# Side-chain changes in a minibinder against UPF0102 protein C4546_03240

The starting design is a 94-residue minibinder that sets three helices against UPF0102 protein C4546_03240 from the Parcubacteria group.

Starting design: SLLVLLALFLSDGGDSPEMQLKALKTMRKMQMDRYTSEIDELRDEAKYVKKNMGNSKEGKKILREIKKNIKRLQKEKPSAFKQFNEFIKEVEAQ

Target, possibly one domain of the protein: MFGRPISFCLGFSEINVGKTQIQGQRGEKLAAEYLQKQGLKIIAKNVRTPFGELDLVCKKGANWIFVEVKARNSKTFGNPEDALLGNKLGRLKQSIDWFVSTRNLSQAYQLDALLIENPEKAPKFLWLKNIS

The predicted pose of the binder on its target:
């Protein structure tokens, strides 16, 4: 709640057709397909909020599950200013709270991360549940 | 916490595979322990409901939901363990 994350404008790729943006979109597509096969209903993708973007908003039964997606093609998970680092976690929680409150949903939710290794070839998944 | 270990794993790049392995193995242990703890808590809740409401219609409904959740967690735990091991293998191969 306190302090705005400095990472709002830290200069990860803002180019619409940049390599990083294209890799992110492919990773999120793979994540959605994987999670659907695991029994989750994908409610929304790339939801904009006043505090940032939510990658995947899902449900399983009555439970809301927010999933942050991280994909890597080699030995790195992209920019060090990644959404799961310190300041961005606070913004992520604010985004979830905004989504929940504006829709009058219950506060019963879960924040997960889905890590994807090699999204271009034989992807491997690590689904970290309840990371907050 | 799990978030701190995840942040370390994501931010360490390729410079310290030993640290990435330690983070993955620690996260794996934390997640397995969490599954065990949640299952144990549900079992304790089931005992309480069975003792205090066991013959009522409402108590039987609650027990069915608890058993369903235990079964789900018991299935999820080995699946998560396998995924951690696959990621650990990927880091070890680097």
């Amino acid at each position: 709640m306190f302090g705005r994350p400095i990472s709002f404008c830290l200069g990860f790729s803002e180019i619409n057709v940049g390599k990083t943006q294209i890799q992110g979109q492919r990773g999120e597509k793979l994540a959605a397909e994987y999670l659907q096969k695991q029994g989750l209903k994908i409610i929304a993708k790339n939801v904009r909020t006043p505090f940032g973007e939510l990658d995947l908003v899902c449900k399983k039964g009555a439970n809301w599950i927010f999933v942050e997606v991280k994909a890597r093609n080699s030995k790195t998970f992209g920019n060090p200013e990644d959404a799961l680092l310190g300041n961005k976690l606070g913004r992520l929680k604010q985004s979830i709270d905004w989504f929940v409150s504006t829709r009058n949903l219950s506060q019963a939710y879960q924040l997960d991360a889905l890590l994807i290794e090699n999204p271009e070839k034989a992807p491997k998944f690590l689904w970290l549940k309840n990371i907050s | 916490s799990l978030l701190v270990l995840l942040a370390l794993f994501l931010s360490d790049g390729g410079d310290s595979p030993e640290m990435q392995l330690k983070a993955l193995k620690t996260m794996r242990k934390m997640q397995m322990d969490r599954y065990t703890s949640e299952i144990d808590e549900l079992r304790d809740e089931a005992k309480y409901v069975k003792k205090n409401m066991g013959n009522s219609k409402e108590g039987k409904k609650i027990l069915r939901e608890i058993k369903k959740n235990i079964k789900r967690l018991q299935k999820e735990k080995p699946s998560a363990f396998k995924q951690f091991n696959e990621f650990i293998k990927e880091v070890e191969a680097q």

In binder helix 1, Leu2, Leu3, Leu6, Phe9 and Leu10 cover a largely hydrophobic target surface that includes Phe77, Leu89, Leu115 and Ile131. From helix 2, Gln31 and Arg34 hydrogen-bond to the target backbone. Helix 3 lays Gln83, Phe84 and Phe87 along the target strand around Leu126, flanked by salt bridges from binder Glu76 and Glu90 to target Lys129 and Lys124, respectively. All structures here are predictions, and each binding outcome is computed from them, not measured.

## G13P, K68A and E90D

Together, G13P, K68A and E90D give a large predicted loss. Binder Asp90 keeps the salt bridge to target Lys124, Pro13 gives up a marginal loop contact, and position 68 has no stable contact either way. The binder shifts, drawing its Leu6 off target Leu115 and Leu128. Proline may restrict the loop after helix 1, although its effect is not isolated.

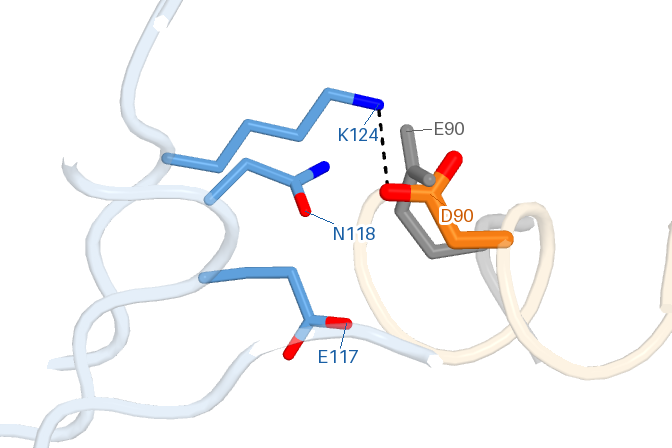
E90D beside target Glu117, Asn118 and Lys124, with the old side chain gray, the new one orange and target residues blue. Here and below, any dashes link polar atoms that lie close in one sampled model; some don't hold up in repeat predictions, and the text doesn't count them.

## Q20R, N69E, E86D and F87Q

The candidate with Q20R, N69E, E86D and F87Q shows a large predicted loss and cannot be placed reliably on the target. Of the replaced residues, only Phe87 is substantially engaged, contacting target residues that include Leu115, Phe125 and Leu126. Exchanging its ring for a polar amide is the likeliest cause.

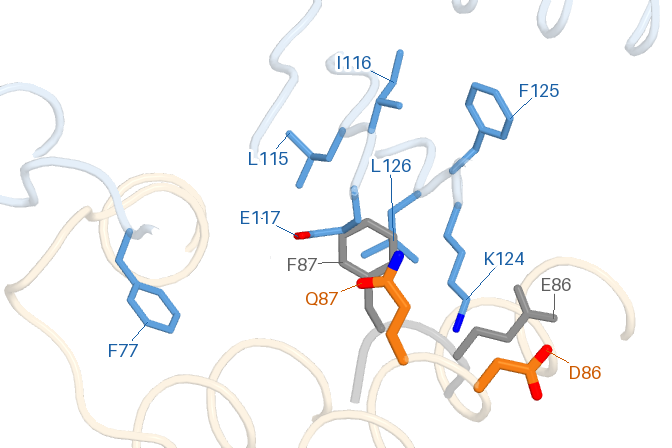
F87Q and E86D, with target residues including Leu115, Lys124 and Leu126.

## F9M, F84K and F87Q

A large predicted loss follows F9M, F84K and F87Q, leaving the binding mode uncertain. In the current lead, these phenylalanines cover target Phe77, Leu115, Leu126 and Leu128. Methionine remains nonpolar, but lysine and glutamine would be costly to bury against leucines.

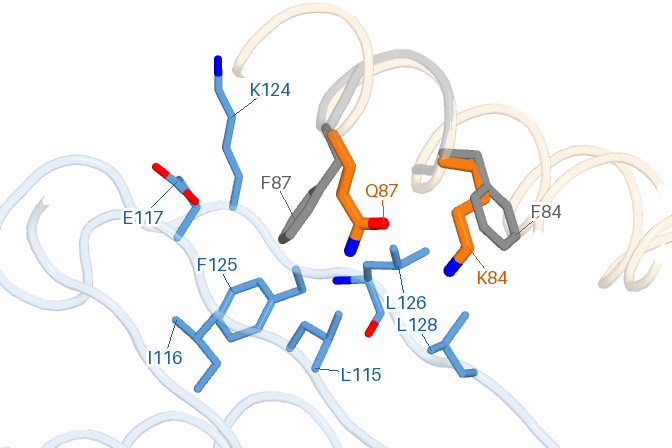
F87Q and F84K laid onto the current lead's pose, near target Leu115, Leu126 and Leu128.

## L10Q, R34Y, F87P and E90Q

Combining L10Q, R34Y, F87P and E90Q produces a predicted loss. In a shifted pose, binder Pro87 and Gln90 disengage, and Gln10 only grazes target Phe77. Binder Tyr34 trades arginine's hydrogen bonds to the target backbone for one to target Gln110. The new contacts apparently cannot offset the lost packing, and proline may also distort helix 3.

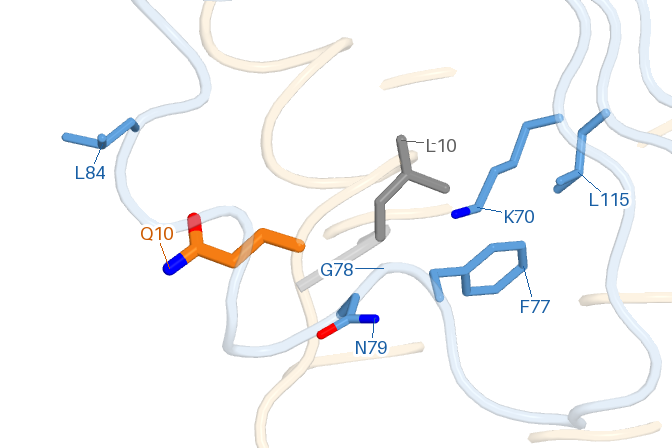
L10Q with target Lys70, Phe77, Gly78 and Asn79.

## Q20W, Q31E and E76V

With Q20W, Q31E and E76V, the predicted loss is large, and no dependable complex emerges. In the current lead, Gln31 and Glu76 both hold target Lys129, by its backbone and its charge. Valine cannot form the salt bridge and glutamate lacks the amide's hydrogen-bond donor, so both links may fail. Tryptophan also adds bulk near target Arg72.

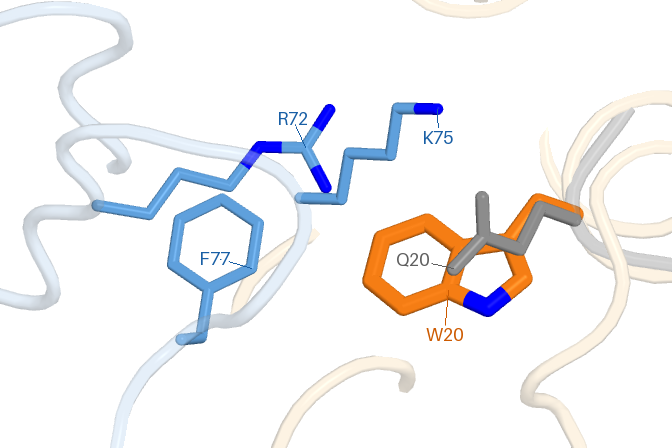
Q20W overlaid on the current lead's pose beside target Arg72, Lys75 and Phe77.

## A7D, G13D and Q20R

A7D, G13D and Q20R leave predicted binding essentially unchanged. The binder repositions, and two marginal contacts give way to salt bridges: binder Asp7 with target Lys88, and binder Arg20 with target Glu117. However, Arg20 also approaches target Arg72, where repulsion may cancel some benefit, and binder Asp13 finds no lasting partner. The starting design remains the current lead.

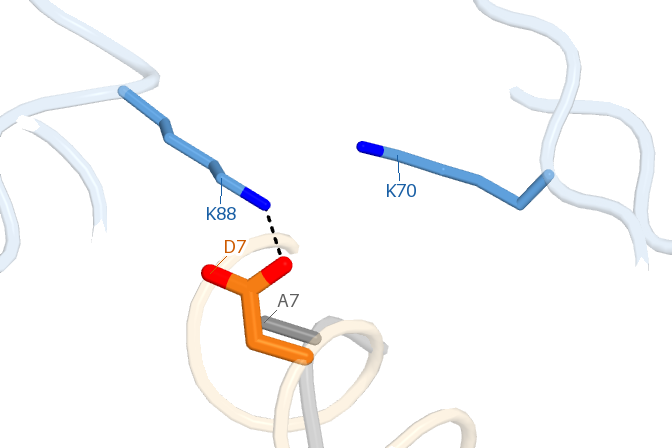
A7D near target Lys70 and Lys88, with the old binder laid onto the new pose.

## F9Y, L10I, R34N and E90D

F9Y, L10I, R34N and E90D yield a predicted gain, and this candidate becomes the current lead. As the pose adjusts, binder Tyr9 retains packing against target Leu115 and adds a hydrogen bond to Glu117. Binder Ile10 leaves target Phe77, keeps Lys70 and reaches Arg72, Asp82 and Leu115. Binder Asp90 still pairs with target Lys124 without crowding the negative Glu117, while binder Asn34 loses arginine's hydrogen bonds.

A better fit of helix 1 plausibly explains the result, though no single change can be credited. E90D, notably, also appears in the earlier loss with G13P.

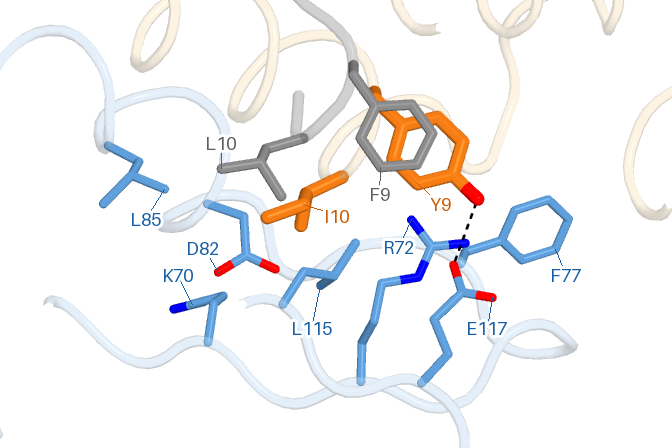
L10I and F9Y among target Lys70, Arg72, Leu115 and Glu117.

## L2F, L24D, F84L and F87L

Against the new lead, L2F, L24D, F84L and F87L bring a large predicted loss, with no reliable placement. Leucines at binder positions 84 and 87 stay hydrophobic but may cover the surface around target Leu126 less fully than rings do. Binder Asp24 introduces charge near that same leucine, and Phe2 enlarges a side chain that rests on target Ile131.

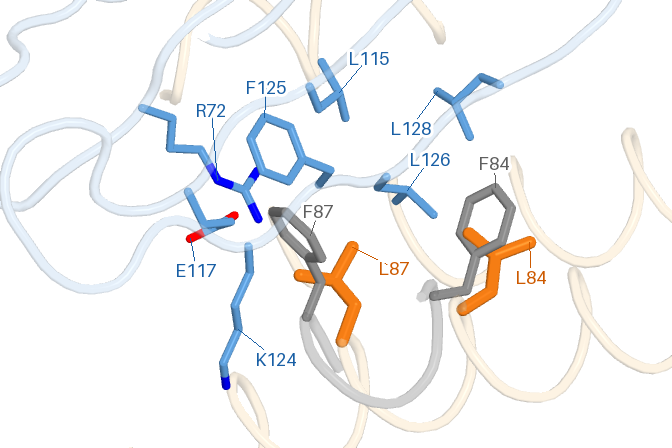
F87L and F84L with target Leu115, Phe125, Leu126 and Leu128.

## L3F, A7N, Q31L and Q83W

The set L3F, A7N, Q31L and Q83W incurs a large predicted loss, and its orientation is unresolved. The current lead's Gln31 hydrogen-bonds to the backbone of target Lys129, and its Gln83 to target Tyr34 and the backbone of Phe125 and Trp127. Neither replacement offers an amide's paired donor and acceptor. Larger residues at binder positions 3 and 7 may also crowd target Leu85.

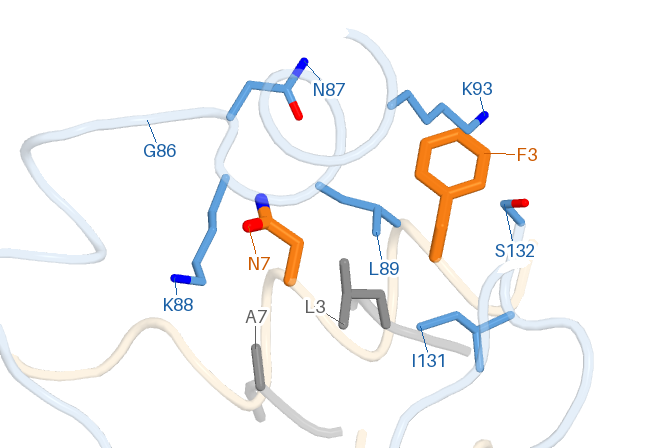
L3F and A7N near target Gly86, Lys88, Leu89 and Ile131.

## V4A, A7D, F84L and F87K

Introducing V4A, A7D, F84L and F87K causes a large predicted loss without a trustworthy pose. Binder Val4 is peripheral, and A7D is tolerated in an earlier candidate, so suspicion falls on the phenylalanines. Lysine at position 87 would put positive charge beside target Leu115 and Lys124.

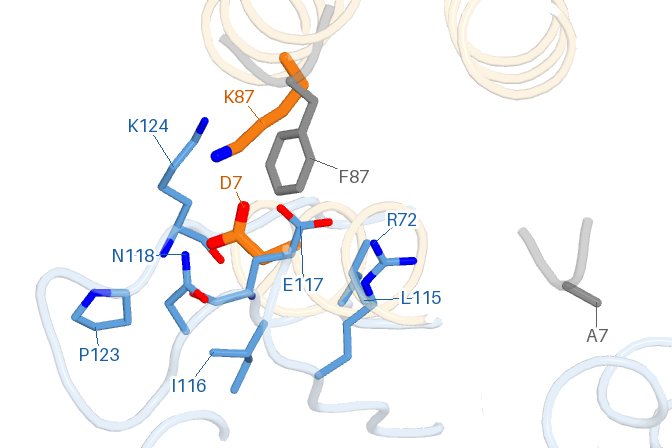
F87K and A7D superimposed on the current lead's pose, with target Arg72, Leu115, Glu117 and Lys124.

## L3V, Q83W, F84Y and F87L

For L3V, Q83W, F84Y and F87L, the result is a large predicted loss. The new contacts cannot be assigned, but binder Gln83, Phe84 and Phe87 all meet target Leu126 in the current lead. Altering them together probably disrupts both hydrogen bonding and packing along that strand, while valine shortens the reach toward target Leu89.

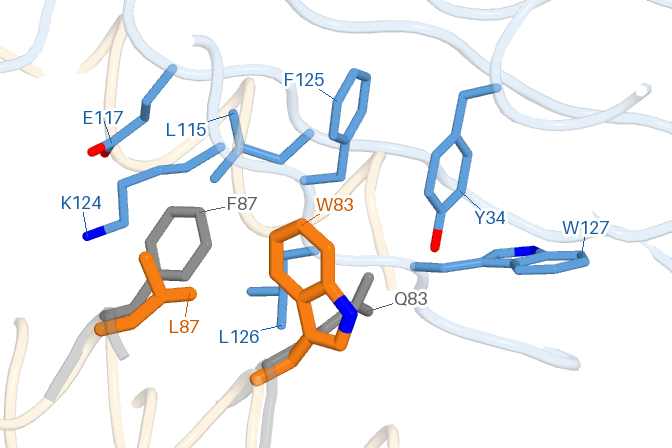
Q83W and F87L placed on the current lead's pose, by target Tyr34, Phe125, Leu126 and Trp127.

## L2Q, Y9M, E76Q and F84L

L2Q, Y9M, E76Q and F84L amount to a large predicted loss, with no well-defined complex even though binder Phe87 remains. Methionine lacks tyrosine's hydroxyl for target Glu117, and binder Gln76 cannot keep the salt bridges to target Lys60 and Lys129. The other changes may weaken packing against target Ile131, Leu126 and Leu128.

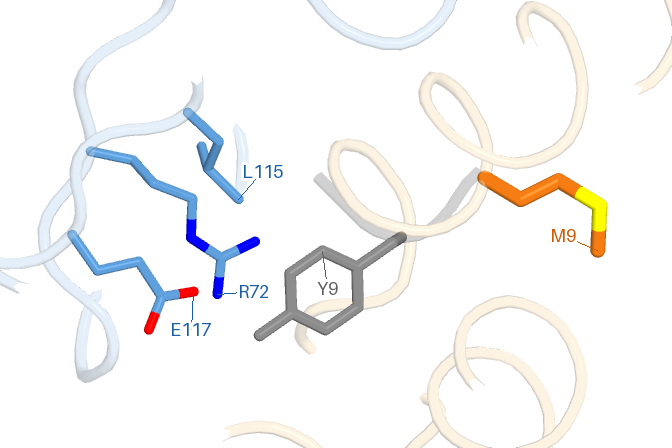
Y9M laid onto the current lead's pose, with target Arg72, Leu115 and Glu117.

## I10L, F84L, E86D and F87K

A large predicted loss accompanies I10L, F84L, E86D and F87K, and the binder's position is uncertain. The current lead's Ile10 lies against target Lys70, Arg72 and Leu115, but leucine serves at this position in the starting design. Binder Glu86 bonds to target Lys124 through its backbone, which aspartate shares. Removing both rings from helix 3 therefore seems more damaging.

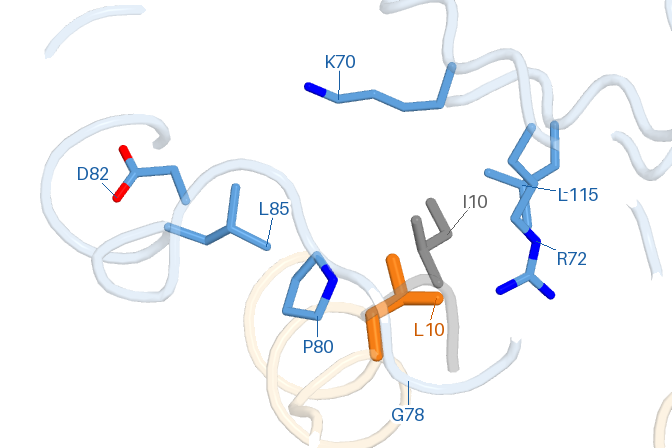
I10L with target Lys70, Arg72, Asp82 and Leu115.

## M27T, E76L, F84W and F87L

The candidate carrying M27T, E76L, F84W and F87L suffers a large predicted loss and has no convincing docked arrangement. Binder Met27 and Phe84 share target Leu128 in the current lead; threonine may be too short there and tryptophan too bulky. The leucines remove the charge that pairs with target Lys60 and Lys129 and the ring that covers target Leu115.

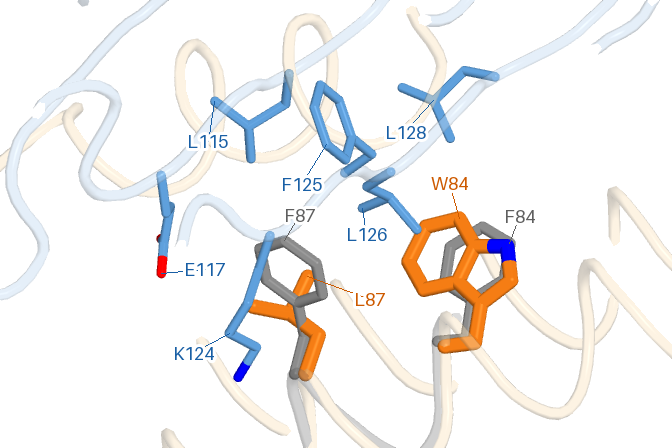
F87L and F84W overlaid on the current lead's pose, near target Leu115, Leu126 and Leu128.

## A7D, G14D and Q20R

With A7D, G14D and Q20R comes a predicted gain, and all three changes pass into the current lead. Binder Asp7 exchanges alanine's contact with target Leu85 for a salt bridge to Lys70. Binder Asp14, at a previously unengaged loop position, pairs with target Arg72, against which binder Arg20 also rests despite their like charge. The pose shifts, and helix 1 releases target Leu85.

Matching these basic target residues with acids plausibly helps. The earlier neutral candidate has its loop aspartate at position 13, which suggests that placement matters, but the two backgrounds also differ.

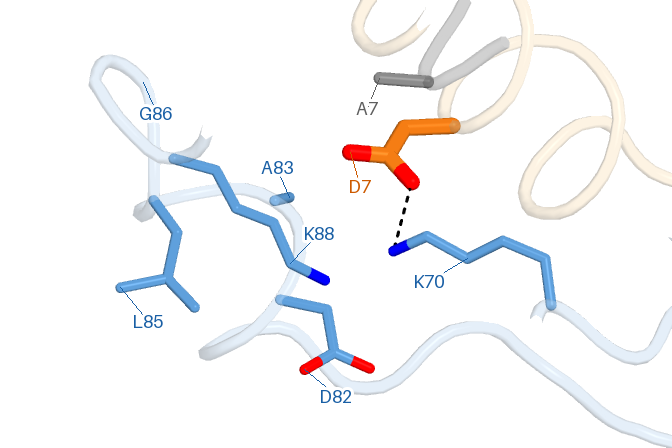
A7D among target Lys70, Asp82, Leu85 and Lys88.

## R20Q, Y35F, F84A and D90H

R20Q, Y35F, F84A and D90H result in a predicted loss. Binder Ala84 only brushes target Leu126 and no longer reaches Leu128. Binder His90 swaps the salt bridge with target Lys124 for packing and a hydrogen bond to target Asn118, while binder Gln20 and Phe35 make little or no contact. The bridge from binder Asp7 to target Lys70 also disappears. Lost packing and charge pairing probably outweigh any relief of repulsion at target Arg72.

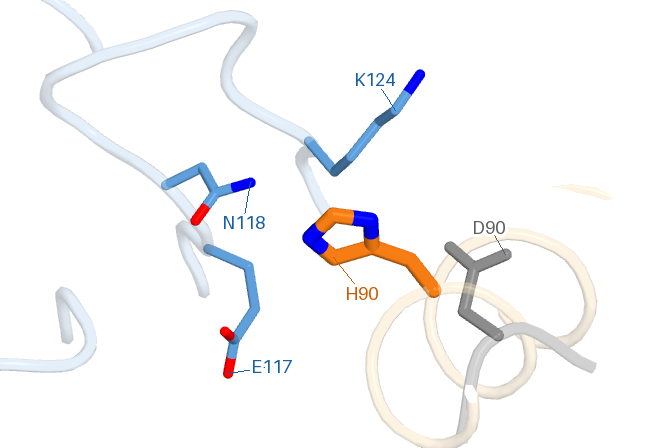
D90H beside target Glu117, Asn118 and Lys124.

## What the target wants from a binder

The best design overall carries A7D, F9Y, L10I, G14D, Q20R, R34N and E90D. It shows a predicted gain over the start and a confidently modelled interface.

Final design: SLLVLLDLYISDGDDSPEMRLKALKTMRKMQMDNYTSEIDELRDEAKYVKKNMGNSKEGKKILREIKKNIKRLQKEKPSAFKQFNEFIKDVEAQ

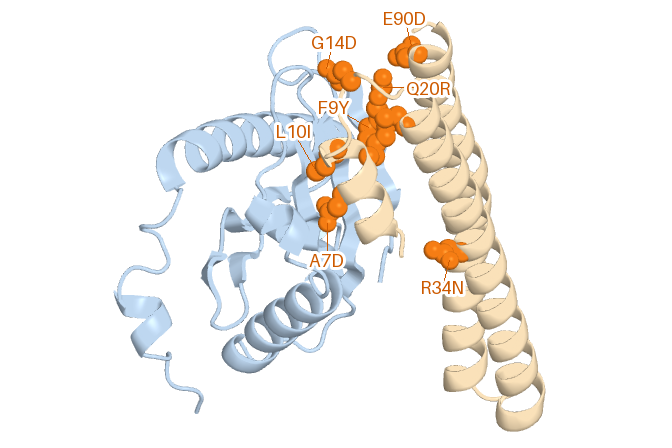
The whole final complex, with the target pale blue, the binder pale orange and side chains that differ from the start as orange spheres.

The predictions favor a hydrophobic center, with binder Phe84 and Phe87 covering target Leu115, Leu126 and Leu128. Helix 1 extends this surface through Leu2, Leu3, Leu6 and Ile10, while its Tyr9 combines packing with a hydrogen bond to target Glu117.

Around that center, they favor glutamines at binder positions 31 and 83 to bond with the target backbone. Acidic side chains at positions 7, 14, 76 and 90 complement target Lys70, Arg72, Lys129 and Lys124, respectively.

The predictions argue against replacing either helix 3 phenylalanine, even with another hydrophobic residue: every candidate that does so shows a predicted loss. The same holds for removing Gln31 or Gln83, neutralizing Glu76, or placing proline at position 13 or 87. Because changes always come in groups, these preferences are inferences, best supported at positions 84 and 87.